Side-chain changes in a minibinder against an LprI-like domain

The target is the lysozyme inhibitor LprI-like N-terminal domain-containing protein from Oxalobacteraceae.

Target sequence: MKSIQLALLPLLCTIATSSQAEILCTTAKNTQEEAQCMATEVSKADKKLGTYLQAAKSRIGKTPDVKLNLDTAQKVWEQYRAAHCGDVYTYWAQGSVRYRQSAQCQLDLTQSRTHDVWQAYLTYADSTPPVLPRP

Starting binder sequence: DPEDELKEVVEELVKKDPAGAFFFWQDLFKYIQKQPKGKDVKMSKEEFKKLFEEAFPDDEEVEKVYEVVEKNGGNLTLLLNIILSYLLQ

All structures and binding effects described here are computed predictions, which only experiments could confirm.

The first trial makes the change Gln33→Arg in the binder's second helix, where the glutamine hydrogen-bonds to the target's Thr40. Following this change, the complex is predicted to be about equally stable. The arginine only grazes Thr40, which suggests that the hydrogen bond contributes little. The starting design remains the parent sequence, on which further changes are made.

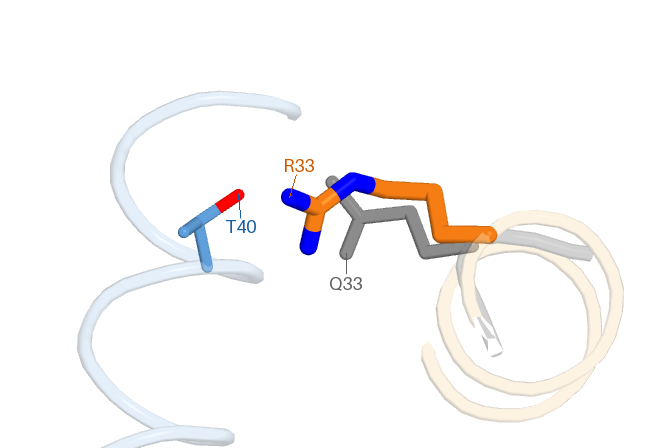
Gln33→Arg beside the target's Thr40, with the old side chain in gray, the new one in orange and target residues in blue. The close-ups each come from a single predicted structure, whose polar contacts are dashed; the text counts only contacts that most of the models share.

Phe29→Arg replaces a ring on the same helix that rests against the target's Gln36 and Ala39. From what the model says, this likely diminishes binding. The variant has no reliable placement on the target, but a flexible, charged side chain is plausibly a poor substitute for a flat, nonpolar surface. Phe29 stays.

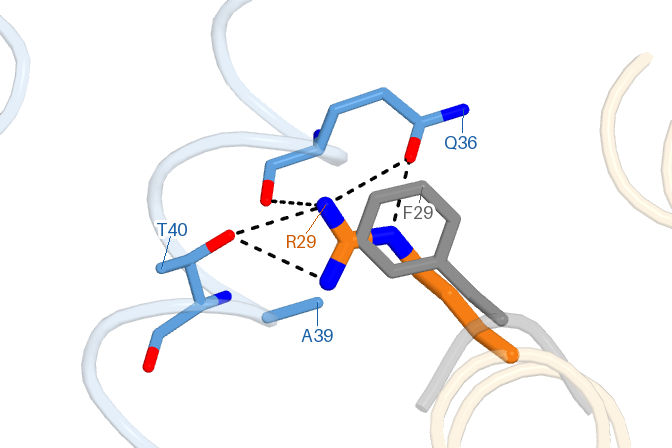
Phe29→Arg with the target's Gln36, Ala39 and Thr40.

Leu87→Tyr alters the binder's fifth helix, where the leucine lies against the target's Tyr99 and makes backbone hydrogen bonds to Arg98 and Tyr99. In the prediction, the change seems to hurt greatly, and it is discarded. The bound arrangement becomes uncertain. Tyrosine has the same backbone groups, so the difficulty probably lies in side-chain fit.

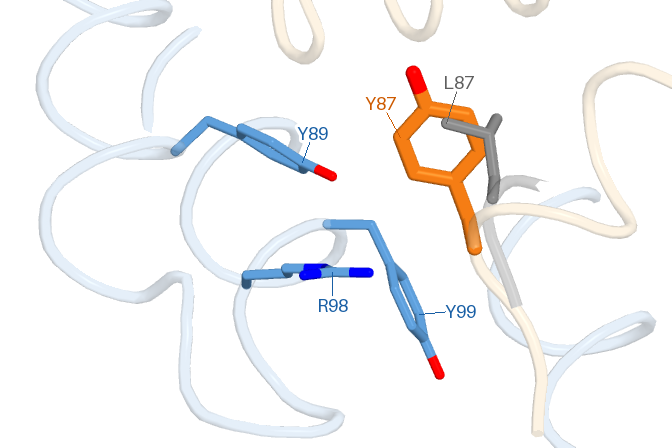
Leu87→Tyr with the target's Tyr89, Arg98 and Tyr99.

Trp25→Leu exchanges the second-helix indole that covers the target's Ala35 and Gln36. Here the binder ends up with much weaker predicted binding, and no dependable bound structure emerges. Leucine is still hydrophobic but presumably cannot cover as much of the target's helix. The tryptophan is retained.

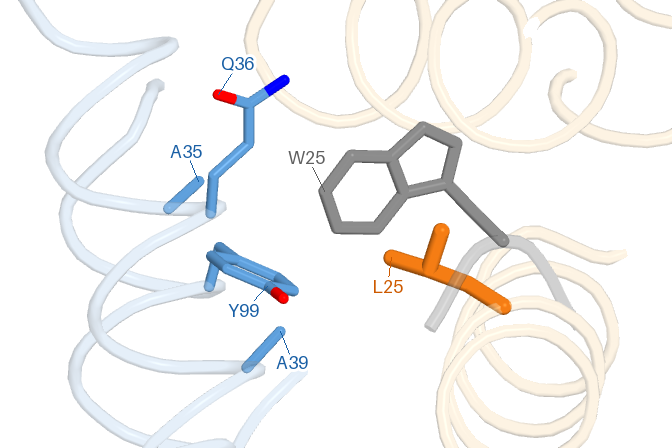
Trp25→Leu with the target's Ala35, Gln36, Ala39 and Tyr99.

Phe29→Val returns to the ring that meets the target's Gln36 and Ala39. With this substitution, the modelled complex is less stable and its geometry is unresolved. Since valine fails as arginine does, nonpolar character alone appears insufficient, and the ring's breadth may matter. The parent sequence is unchanged.

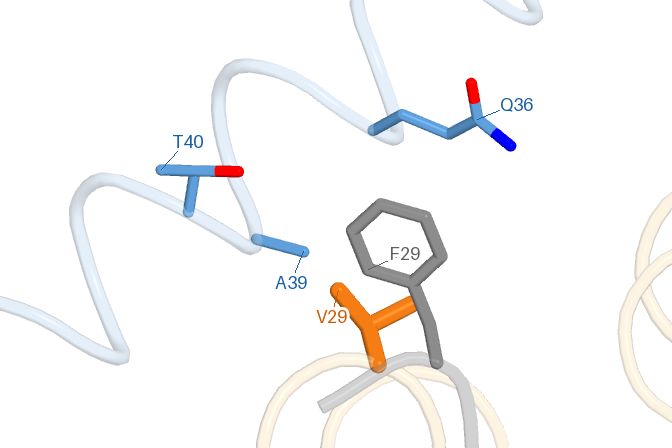
Phe29→Val with the target's Gln36, Ala39 and Thr40.

Leu87→Gly + Leu88→Ile changes two neighbours that both touch the target's Tyr99, with Leu88 also reaching Thr31. The model indicates that the pair likely diminishes binding severely, and neither is kept. No convincing complex forms. Glycine removes a side chain and isoleucine moves a branch toward the backbone, so either could loosen the packing around Tyr99.

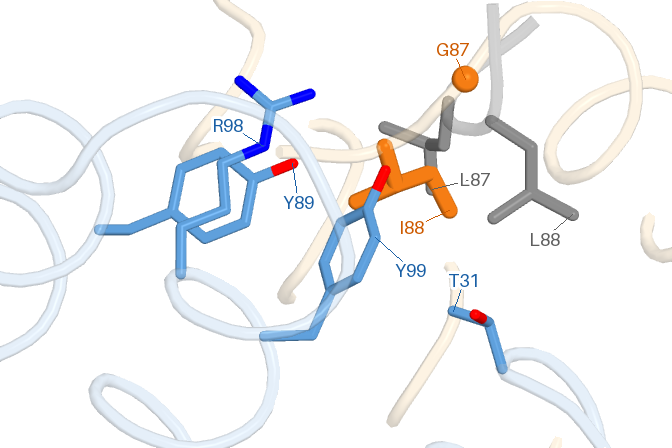
Leu87→Gly + Leu88→Ile, overlaid on the parent sequence's pose, with the target's Thr31, Tyr89, Arg98 and Tyr99.

Gln26→Val replaces a second-helix residue that hydrogen-bonds to the target's Gln106. The change seems to hurt predicted binding badly, leaving the binder's position in doubt. Valine cannot make that bond, but it is also short and branched at the beta carbon, which may limit its reach and strain the helix. Gln26 is kept.

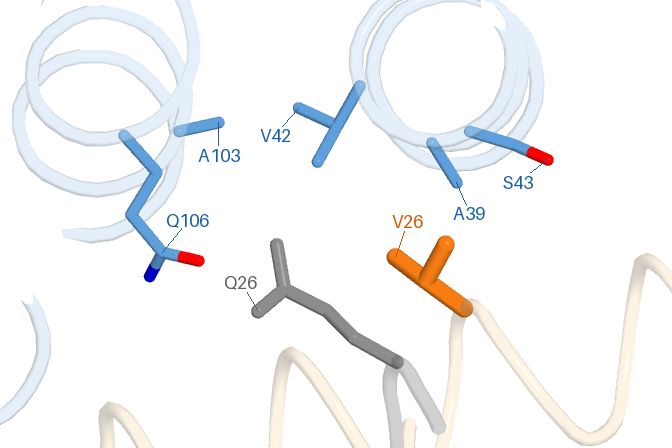
Gln26→Val with the target's Ala39, Val42, Ser43, Ala103 and Gln106.

Phe22→Leu + Phe29→Leu substitutes two rings, the first lying against the target's Tyr89, Tyr99 and Ser102, the second against Gln36 and Ala39. With both changes, the binder is expected to bind worse, and the pair is rejected. The model finds no trustworthy arrangement. Lost aromatic surface is a reasonable explanation, although the cost cannot be divided between the two positions.

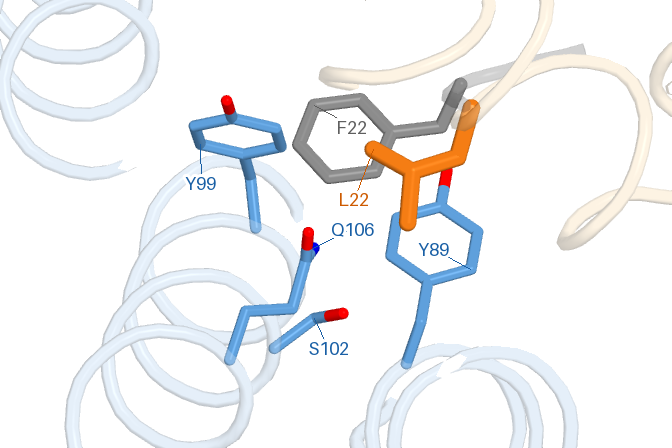
Phe22→Leu with the target's Tyr89, Tyr99, Ser102 and Gln106.

Lys30→Ser shortens a second-helix side chain that touches the target's Ser43 and forms a salt bridge with Asp46. Following this change, the complex is predicted to be far more stable. The serine only brushes the target's Ala39, Thr40 and Ser43. Elsewhere, the binder's Gln26 gains contact with Ala39 and its Lys34 hydrogen-bonds to Ser43, while its Phe29 loses Ala39 and its Leu88 loses Thr31. Perhaps the lysine's bulk costs more than its salt bridge returns, and removing it lets the helix settle. This variant becomes the parent sequence.

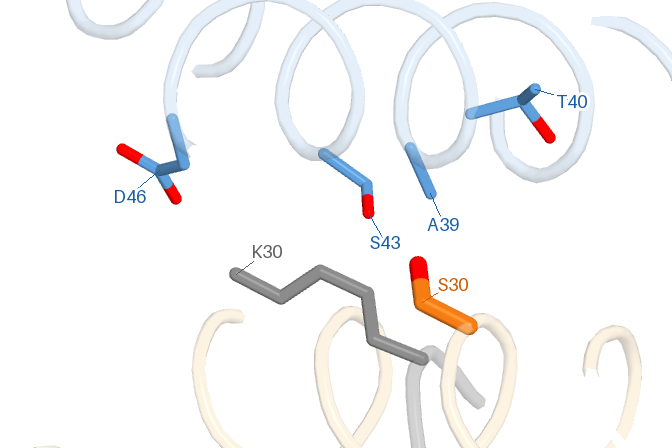
Lys30→Ser with the target's Ala39, Thr40, Ser43 and Asp46.

Gln26→Leu + Lys34→Asn changes the glutamine that now touches the target's Ala39 while bonding to Gln106, together with the lysine bonded to Ser43. According to the model, the pair likely enhances binding. Leu26 fits against the target's Ala39, Ala103 and Gln106, and Asn34 hydrogen-bonds to the backbone of Ser43 and touches Lys47. Nearby contacts also shift, with the binder's Trp25 gaining Ala39 and its Phe29 losing Gln36. Position 26 can thus do without its hydrogen bond, so valine's problem is more likely its shape. Neither change can be credited separately, and both enter the parent sequence.

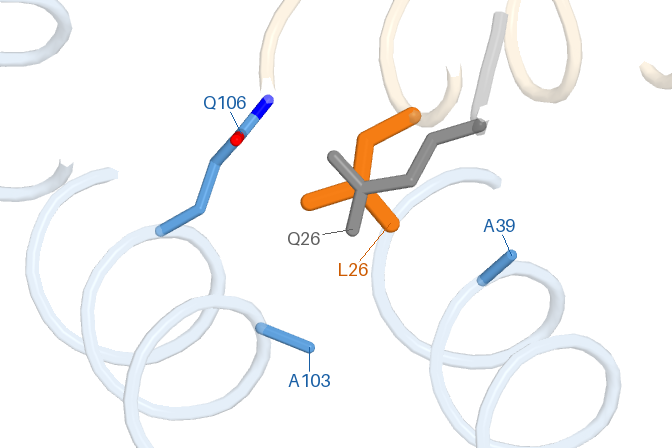
Gln26→Leu with the target's Ala39, Ala103 and Gln106.

Leu88→Val trims a fifth-helix residue that now contacts the target's Thr31, Gln32 and Tyr99. The change seems to hurt substantially in the model. Valine still meets Thr31 and Tyr99 but loses Gln32. Leucine's reach and shape probably matter here, consistent with the earlier pair containing isoleucine, and Leu88 remains.

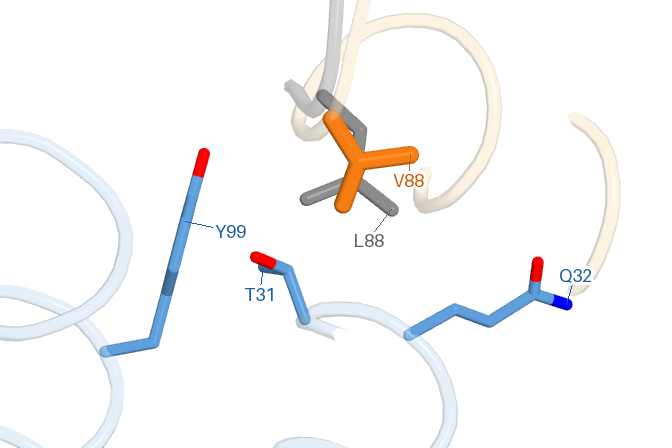
Leu88→Val with the target's Thr31, Gln32 and Tyr99.

Phe29→Met + Leu84→Arg alters the ring now resting on the target's Ala39 and Thr40, and a fifth-helix leucine touching Gln32. As for this pair, the binder ends up binding far worse in the prediction, with no well-defined placement. Losing the ring, introducing a charge at a packing position, or both could be responsible. Neither change is carried forward.

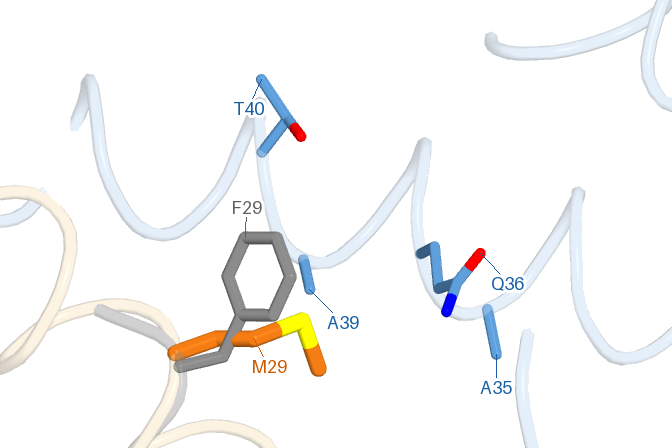
Phe29→Met, overlaid on the parent sequence's pose, with the target's Ala35, Gln36, Ala39 and Thr40.

Phe23→Met replaces a second-helix ring that currently contacts the target's Arg81, Ala82 and Gln106. After this change, the computed complex is more stable. Methionine lies against the target's Cys85 and Gly86 instead, and a salt bridge between the binder's Glu54 and the target's Arg81 disappears. A flexible, nonpolar chain may follow the surface around the glycine better than a rigid ring. Met23 joins the parent sequence.

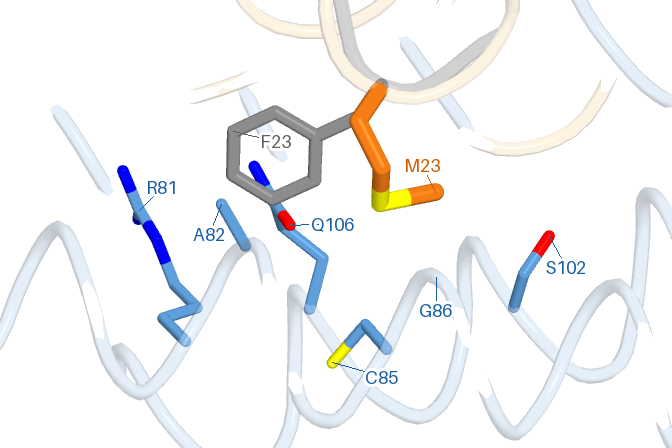
Phe23→Met with the target's Arg81, Ala82, Cys85, Gly86, Ser102 and Gln106.

Leu26→Met + Glu54→Lys changes the leucine against the target's Ala39, Ala103 and Gln106, and a third-helix glutamate near the similarly charged Glu78 of the target. From what the model says, the pair likely has no appreciable effect on binding. Met26 adds the target's Val42 to its contacts, and Lys54 forms a salt bridge with Glu78 but approaches the positive Arg81. The binder's Asp27 also loses a hydrogen bond to Gln106. Gains and losses may cancel, and the parent sequence stands.

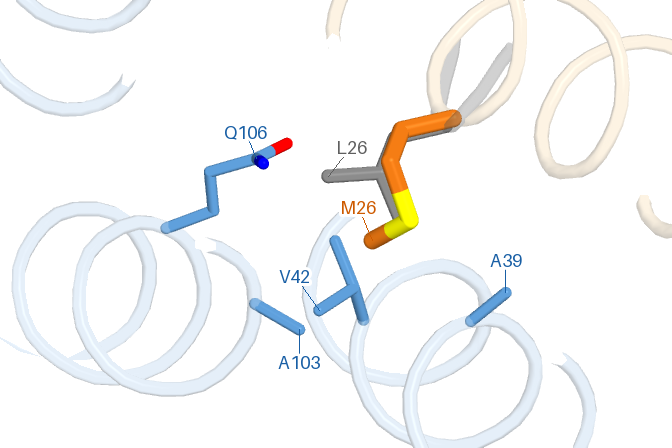
Leu26→Met with the target's Ala39, Val42, Ala103 and Gln106.

Asp27→Ser + Phe29→Tyr involves an aspartate that pairs with the target's Arg81, hydrogen-bonds to Gln106 and sits near the negative Asp46, along with the ring on Ala39 and Thr40. The changes seem to do almost nothing to predicted binding and are not adopted. Ser27 makes no lasting contact, whereas Tyr29 covers the target's Gln36, Ala39 and Thr40 and hydrogen-bonds to Thr40. This fits a preference for an aromatic residue at position 29, though the two effects could offset each other.

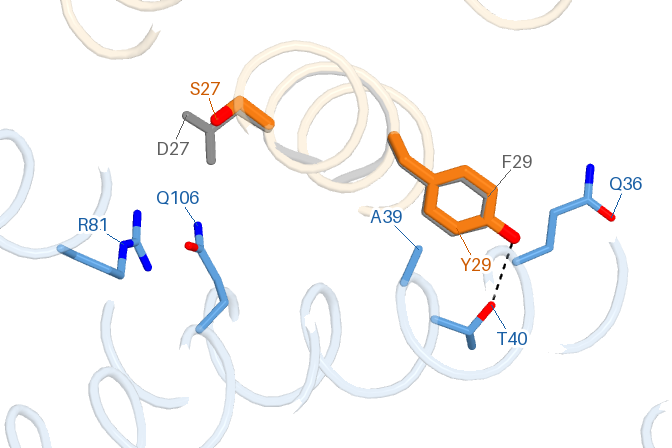
Asp27→Ser + Phe29→Tyr with the target's Gln36, Ala39, Thr40, Arg81 and Gln106.

Gln33→Ser + Glu54→Ser shortens the glutamine now touching the target's Ser43 and the glutamate near Glu78. With these changes, the binder is expected to bind about as well as before. Ser33 scarcely reaches Ser43, and Ser54 hydrogen-bonds to the backbone of Glu78. Both positions appear tolerant, and the parent sequence is retained.

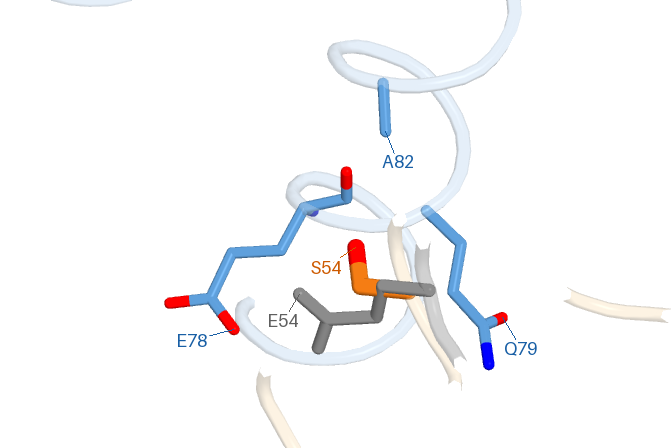
Glu54→Ser with the target's Glu78, Gln79 and Ala82.

The best design overall carries Phe23→Met + Gln26→Leu + Lys30→Ser + Lys34→Asn. Its interface is modelled with confidence, and its predicted binding is far better than that of the starting design.

Final binder sequence: DPEDELKEVVEELVKKDPAGAFMFWLDLFSYIQNQPKGKDVKMSKEEFKKLFEEAFPDDEEVEKVYEVVEKNGGNLTLLLNIILSYLLQ

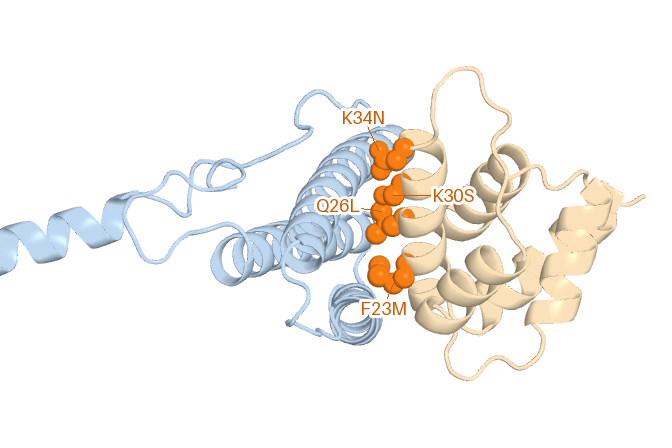
The final complex, with the target in pale blue, the binder in pale orange and side chains that differ from the start as orange spheres.

The predictions favor an interface carried by the binder's second and fifth helices. On the second, they favor tryptophan at 25 and an aromatic ring at 29 over the target's Ala35 to Thr40, methionine at 23 against Cys85 and Gly86, and a small residue such as serine at 30 near Ser43. Position 26 suits leucine, or possibly methionine, between the target's Ala39 and Ala103. The binder's Phe22, Asn34 and Leu84 belong to the favored design, although each is tested only alongside another change. On the fifth helix, leucines at 87 and 88 are preferred against the target's Tyr99.

The predictions argue against valine at binder positions 26, 29 and 88, leucine at 25, arginine at 29 and tyrosine at 87, and against keeping lysine at 30 for its salt bridge. Positions 33 and 54 appear to accept varied polar residues. Overall, computed binding to this target seems to depend more on side-chain size and shape than on charge pairing.